Interviewer: The target is Bud site selection protein 6 from Mycena: MVSGEHPRPRQFHRPCFLSTMSSKQPRPGDVPTAVRNLLESTKQLPDALRRWGYGEASESDVSDVYVAVGTDFNTMVQAFAVHRIDLSDLHSVPNDLRAVLEQCLAEDPTPQVLASFMPDLRAVLVRLLRGLQARQDAWQRAKAAMGSGGSPGGHDYR

The starting design is a 64-residue minibinder: DARDLLEEIASQFGPAVVRELRRIIRELERAPSGSSSRRDAIIDILMEMMRRLIERRFERPPPQ

Predicted complex (target, then binder):
């Protein structure tokens, strides 16, 4: 159930001053928080597009979520960079998301249009999720190094 | 598509979770309320489970 009290009249990005209200701003190098925030914003993106396709949300509602995803993606890249974990294979994800969304939103908001673009959107998101999974071992090693004396060998069955 | 995603995700689950996932997928496939809509629902569930696994592994995976 969606309340009408939270419509997003803002047509443009307001992530800097609204999203900086204490709860979602990770510190530099805070990979767990940055990943969690991105997972949450990227989960909202298909939901927003679905609502658009059924006439329950506007193009600007979808755009607002995309902006949050972009902000969270950049924050995540910076958090991983503090630990020298490269994400270059995911560099295109924000642009690929944008391309799918722009093509979809150029059409009429119908369930048929939604259904034709949702697989493309999901494919980009799966690629992002797989890229994050590929960095889990690197993060575990970085985390162990911060604890000083962490045992190398996250592949041991401990 | 759904099959490829399932195989990708199944490699990350233990046998008990895979069994439950397959049960849920079977139940969704029996509900003929629109085959593309049912497939989309299955994919959404699989992606959600993948997100939860990722979040847990980045925050603090429990010892096994």
């Amino acid at each position: 159930m969606v309340s009408g009290e939270h419509p997003r009249p803002r047509q443009f990005h307001r992530p800097c001053f609204l999203s900086t209200m204490s709860s979602k701003q990770p510190r530099p190098g805070d990979v767990p928080t940055a990943v969690r925030n991105l997972l949450e914003s990227t989960k909202q993106l298909p939901d927003a597009l679905r609502r658009w396709g059924y006439g329950e949300a506007s193009e600007s509602d979808v755009s607002d979520v995309y902006v949050a995803v972009g902000t969270d993606f950049n924050t995540m890249v910076q958090a991983f960079a503090v630990h020298r974990i490269d994400l270059s294979d995911l560099h295109s994800v924000p642009n690929d998301l944008r391309a799918v969304l722009e093509q979809c939103l150029a059409e009429d908001p119908t369930p048929q249009v939604l259904a034709s673009f949702m697989p493309d959107l999901r494919a980009v998101l799966v690629r992002l999720l797989r890229g994050l999974q590929a960095r889990q071992d690197a993060w575990q090693r970085a985390k162990a190094a911060m604890g000083s004396g962490g045992s190398p060998g996250g592949h041991d069955y401990r | 598509d759904a099959r490829d995603l399932l195989e990708e995700i199944a490699s990350q689950f233990g046998p008990a979770v895979v069994r439950e996932l397959r049960r849920i997928i079977r139940e969704l496939e029996r509900a003929p309320s629109g085959s593309s809509s049912r497939r989309d629902a299955i994919i959404d569930i699989l992606m959600e489970m993948m997100r939860r696994l990722i979040e847990r592994r980045f925050e603090r995976p429990p010892p096994q």

Where do they meet?

Designer: The binder's third helix covers a hydrophobic strip on the target's helices, including V35, L39, L125, L129 and L132, bordered by target R36, K43, R50, R122 and R130. The binder's first helix adds contacts alongside. However plausible, all structures and binding effects here are computed rather than measured.

Interviewer: The starting design is our first parent sequence. R51H, F58M and P61E: keep or toss?

Designer: Toss; predicted binding worsens. Binder F58 fills a pocket, and methionine there loses target V31, L132 and R135, a plausible cause. H51 keeps the arginine's partners, while E61 in the tail only grazes the target.

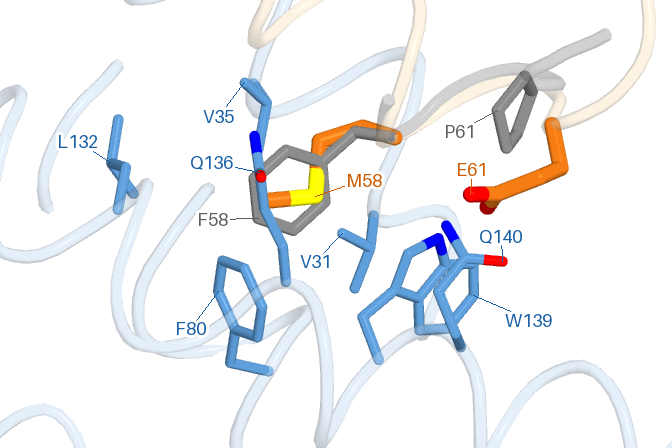
F58M and P61E, with old side chains gray, new ones orange and target residues, including V31, F80 and W139, blue. Each close-up shows one of several predicted models, with close polar atoms joined by dashes; the text goes by what most predictions agree on, which may be fewer bonds.

Interviewer: What happens to binding in the D1S, Q12N, R51M variant?

Designer: It is predicted to stay put. M51 lies against target L39, K43 and L129 as arginine does, suggesting that length matters more than charge there. N12 gives up a hydrogen bond to target Q133, and position 1 has no lasting contact.

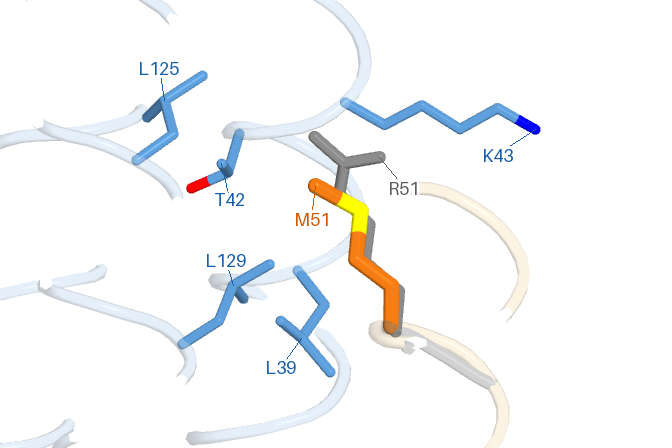
R51M beside target L39, K43 and L129.

Interviewer: Does the I42V, E55A, R57Y variant retain less predicted affinity than the parent sequence?

Designer: No, it is predicted to hold more, and becomes the parent sequence. The contacts don't readily explain why. A55 leaves target R36, Y57 keeps target Q136 but loses a backbone hydrogen bond to Q140, and V42 is outside the interface. Binder M47 does gain target L129.

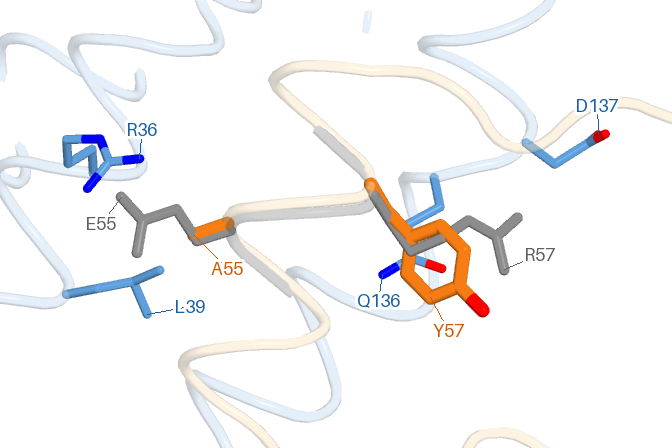
R57Y and E55A near target R36, L39 and Q136.

Interviewer: Are R51H and P62R worth it?

Designer: Probably not; binding is predicted to fall. H51 adds a hydrogen bond to target T42 and R62 has no steady partner, but contacts slip elsewhere, including binder E59's salt bridge to target R36. Histidine may fit less comfortably than flexible arginine or methionine.

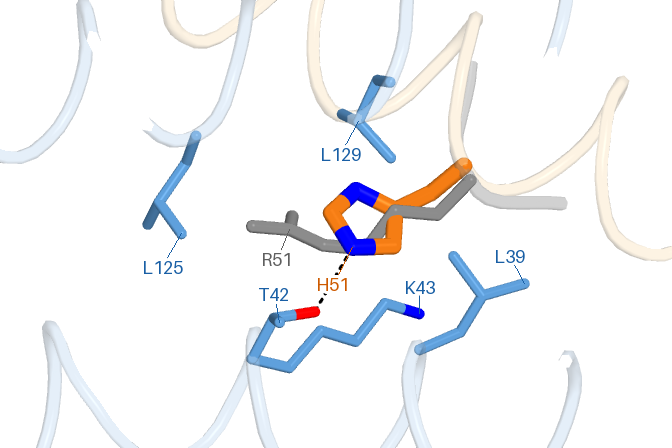
R51H with target L39, T42 and K43.

Interviewer: Is combining E8K, R51P and L53V harmful or helpful to the complex?

Designer: Very harmful in the prediction, with no reliable binding arrangement. Proline probably disrupts the third helix, and K8 puts a positive charge where glutamate pairs with target R130. The original L53 makes no steady target contact.

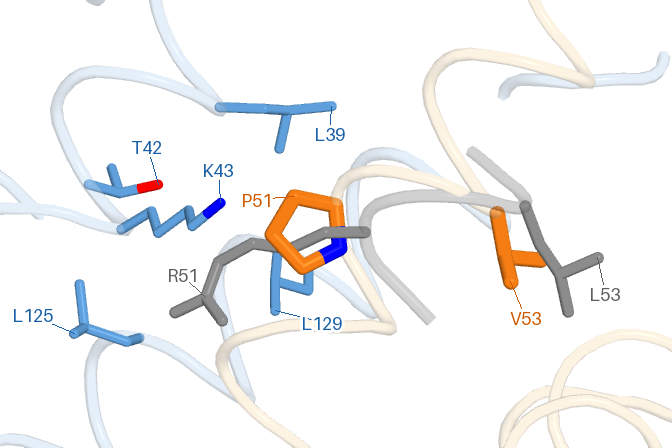
R51P and L53V, shown with target L39, K43 and L129.

Interviewer: Say whether E8Y with D40E and D44N raises binding.

Designer: It doesn't; predicted binding drops. E40 still pairs with target R122, but Y8 loses the salt bridge to target R130, and N44 trades bridges to target R50 and R122 for a hydrogen bond to the latter. Weaker charge pairing is a likely cause.

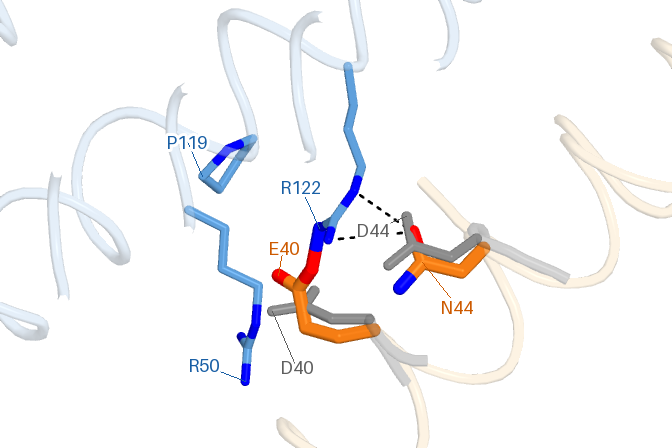
D40E and D44N near target R50 and R122.

Interviewer: I43V, E48M and M50E: keep or toss?

Designer: Toss; modelled binding worsens sharply. M48 loses the salt bridge to target K43, and E50 sets a charge against hydrophobic target L129. Either could outweigh V43's closer contact with target R122.

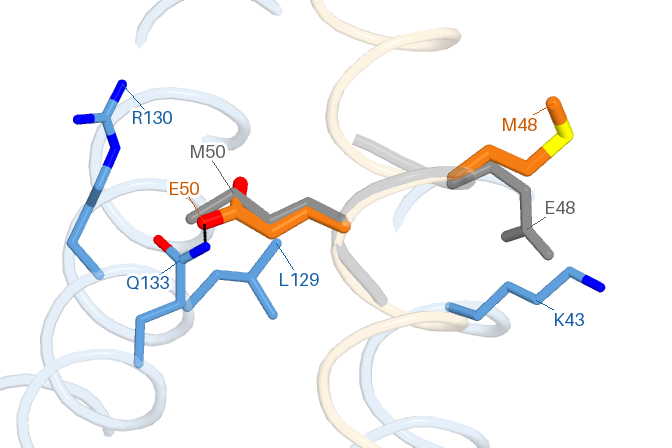
M50E and E48M with target K43, L129 and R130.

Interviewer: What happens to binding with D40S and P61G?

Designer: It is expected to hold level. Serine replaces the salt bridge to target R122 with a hydrogen bond, so that charge seems dispensable. G61 only brushes the target. Elsewhere, contacts with target Q140 appear while some hydrophobic packing is lost.

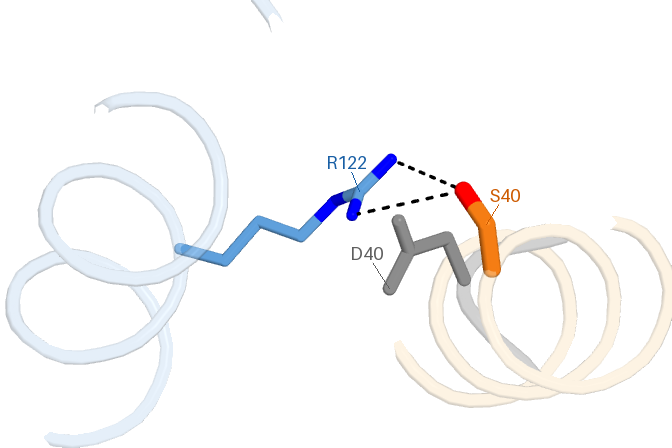
D40S beside target R122.

Interviewer: Does the I54E, F58I, E59L variant retain less predicted affinity?

Designer: Yes, far less, and no dependable complex is predicted. In the parent sequence, I54 nestles among target L39, L129 and L132, where a charge would probably be costly. The variant also removes F58's ring and the acid that pairs with target R36.

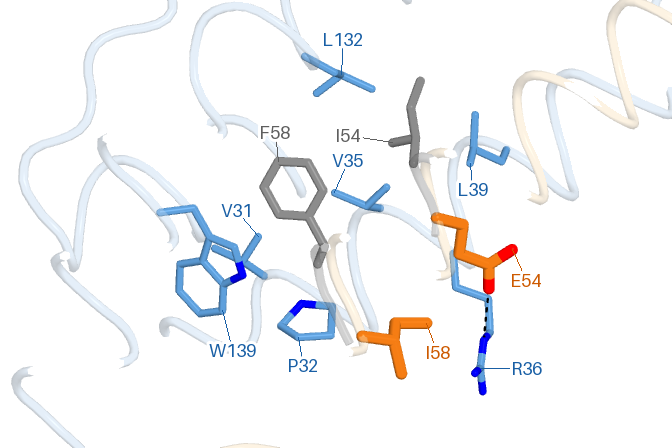
F58I and I54E with target V35, L39 and L132.

Interviewer: How about M47R and F58Y, worth it?

Designer: Probably not; predicted binding plunges, leaving the binder's placement uncertain. Arginine may be too polar for M47's seat on target L125, V126 and L129, and tyrosine's hydroxyl may crowd the pocket. Their effects can't be separated.

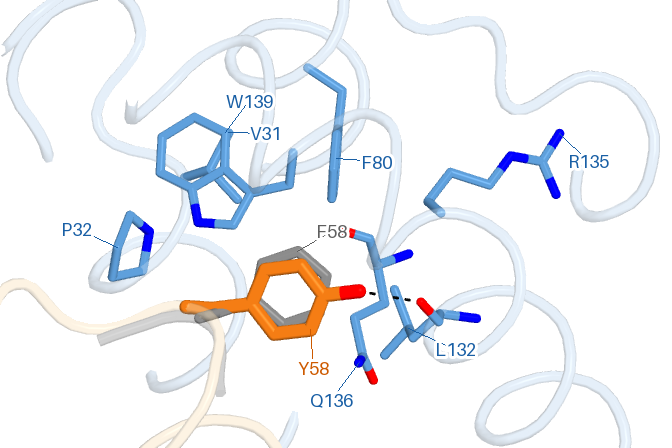
F58Y with target V31, F80 and W139.

Interviewer: Are E8R, I43R and F58M together harmful or helpful?

Designer: Strongly harmful, as modelled. R8 loses target R130, R43 brings a like charge close to target R122, and M58 again misses target V31 and L132. Repulsion may compound a poorly filled pocket.

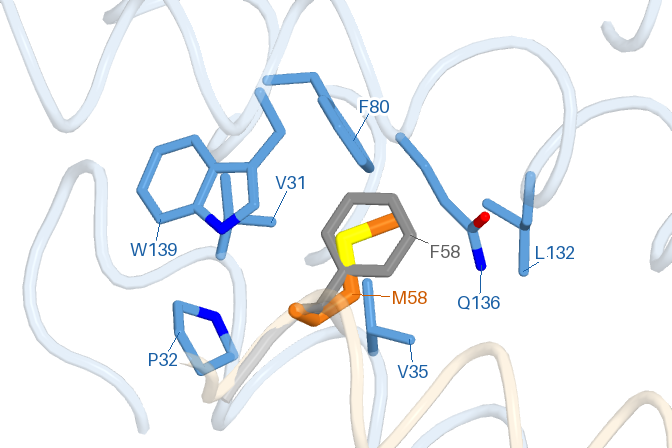
F58M amid target V35, F80 and W139.

Interviewer: Say whether E48S with F58I raises binding.

Designer: It doesn't; it greatly lowers predicted binding, and no convincing bound structure emerges. Serine cannot form the salt bridge to target K43, and branched isoleucine is probably a poor match for the space that phenylalanine fills.

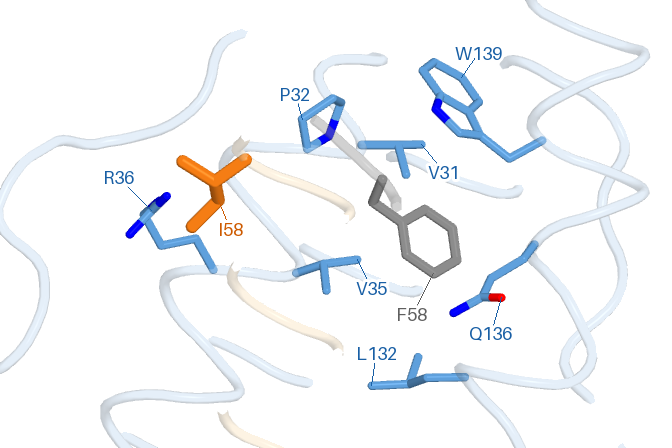
F58I laid onto the parent sequence's pose, with target V31, L132 and W139.

Interviewer: I45A, M47L and Y57R: keep or toss?

Designer: Toss; computed binding worsens. L47 loses target L125 and L129, perhaps lacking methionine's reach. R57 hydrogen-bonds to target Q136 and Q140, apparently without compensating, and position 45 stays off the interface.

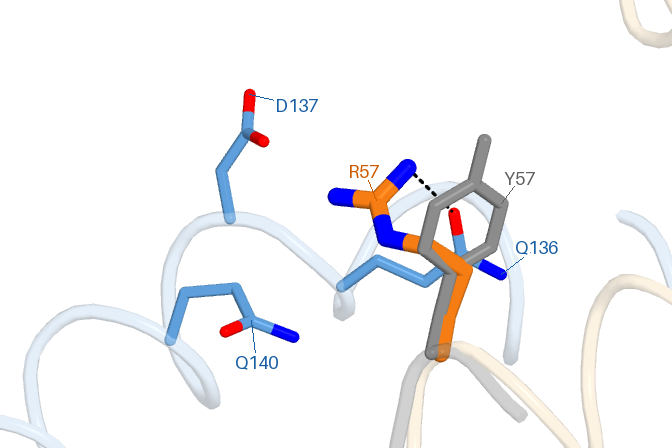
Y57R near target Q136 and Q140.

Interviewer: What happens to binding in the Q12N, I43M variant?

Designer: It is predicted to rise, making this the parent sequence. M43 rests against target R122, which isoleucine only skims, while neither residue at 12 has a steady contact. Methionine lying along arginine's carbon chain is a plausible reason, though this pair doesn't isolate it.

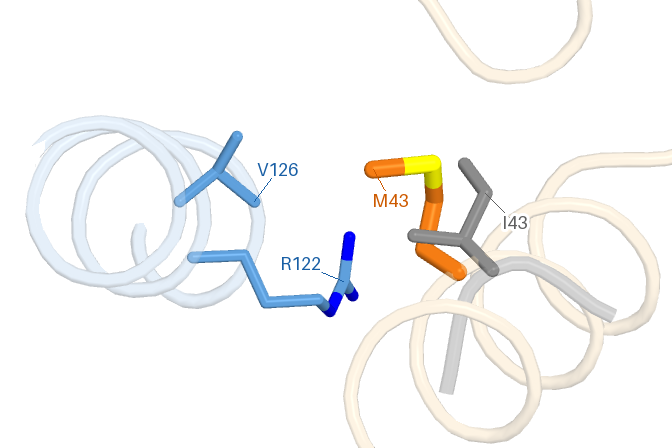
I43M beside target R122 and V126.

Interviewer: Does the M43E, I54Q, P62E variant retain less predicted affinity than that?

Designer: Yes, much less, with no trustworthy predicted fit. As with I54E, a polar group lands on a hydrophobic patch, which may be the problem. The variant also replaces M43 against target R122 and P62 against target K143.

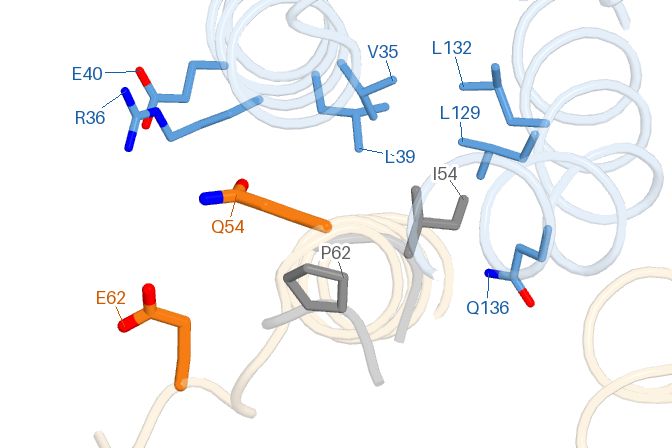
I54Q and P62E, shown with target L39, L129 and L132.

Interviewer: Would E8W, D44W and E48D be worth it?

Designer: Probably not; binding is expected to fall. Both tryptophans make broad contact, but the salt bridges from these positions to target R130, R50 and R122 vanish, and shorter D48 hardly reaches target K43. Bulk seems a poor replacement for charge pairing here.

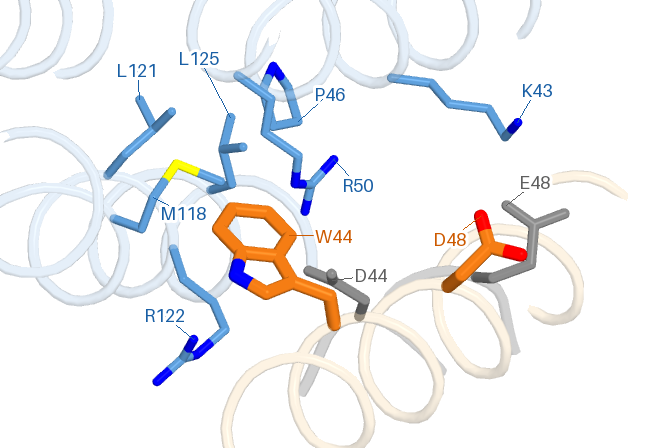
D44W and E48D with target K43, R50 and R122.

Interviewer: Is I54L with E59D harmful or helpful?

Designer: Neither; the prediction is roughly neutral. L54 keeps isoleucine's partners and D59 still pairs with target R36, although binder R51 loses target L39. Preserving the chemistry seems to be enough.

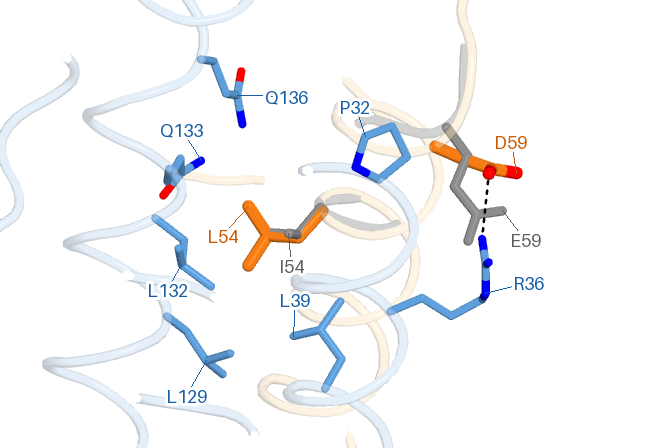
I54L and E59D near target R36, L39 and L132.

Interviewer: Say whether L5R with D40T and P63V raises binding.

Designer: It doesn't; predicted binding falls steeply, with no well-defined placement. Binder L5 touches target V126, near R122 and R130, so arginine may be repelled there. It is the likeliest suspect, since position 40 tolerates serine and P63 only grazes the target.

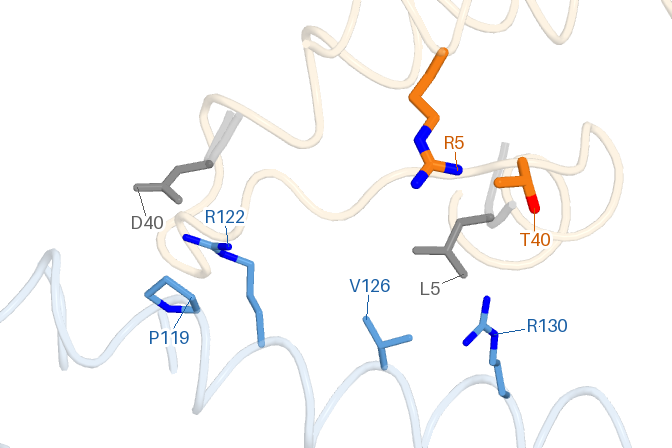
D40T and L5R laid onto the parent sequence's pose, with target R122, V126 and R130.

Interviewer: Which design is best overall?

Designer: The one carrying Q12N, I42V, I43M, E55A and R57Y, which has a confidently modelled interface and is predicted to bind far better than the start: DARDLLEEIASNFGPAVVRELRRIIRELERAPSGSSSRRDAVMDILMEMMRRLIARYFERPPPQ

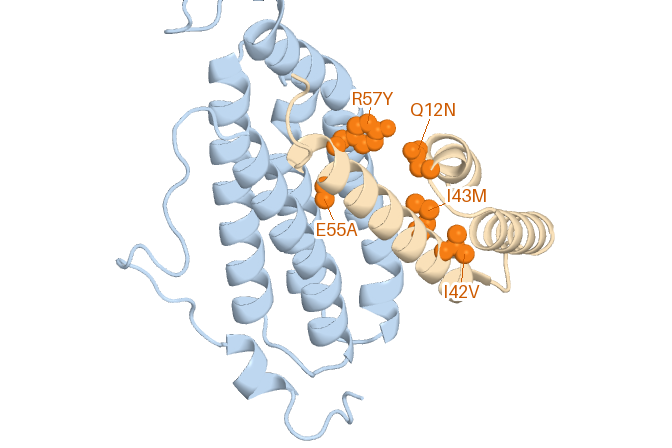
The final complex, target pale blue and binder pale orange, with side chains that differ from the start as orange spheres.

Interviewer: What does this target want from a binder?

Designer: Substitutions come in groups, so individual roles are inferred. The predictions favor a hydrophobic face on the third helix: phenylalanine at 58, isoleucine or leucine at 54, and methionine at 43, 47 and 50. Position 51 suits a long, flexible arginine or methionine, and A55 and Y57 belong to an improving combination. On the first helix, L5 covers target V126.

Around that face, they favor acids opposite the target's positive charges: binder E8 for target R130, D44 for target R50 and R122, E48 for target K43, and either acid at 59 for target R36. Position 40 seems more forgiving. They argue against polar or charged residues in the hydrophobic face, positive charges at 5, 8 or 43, histidine or proline at 51, and replacing F58.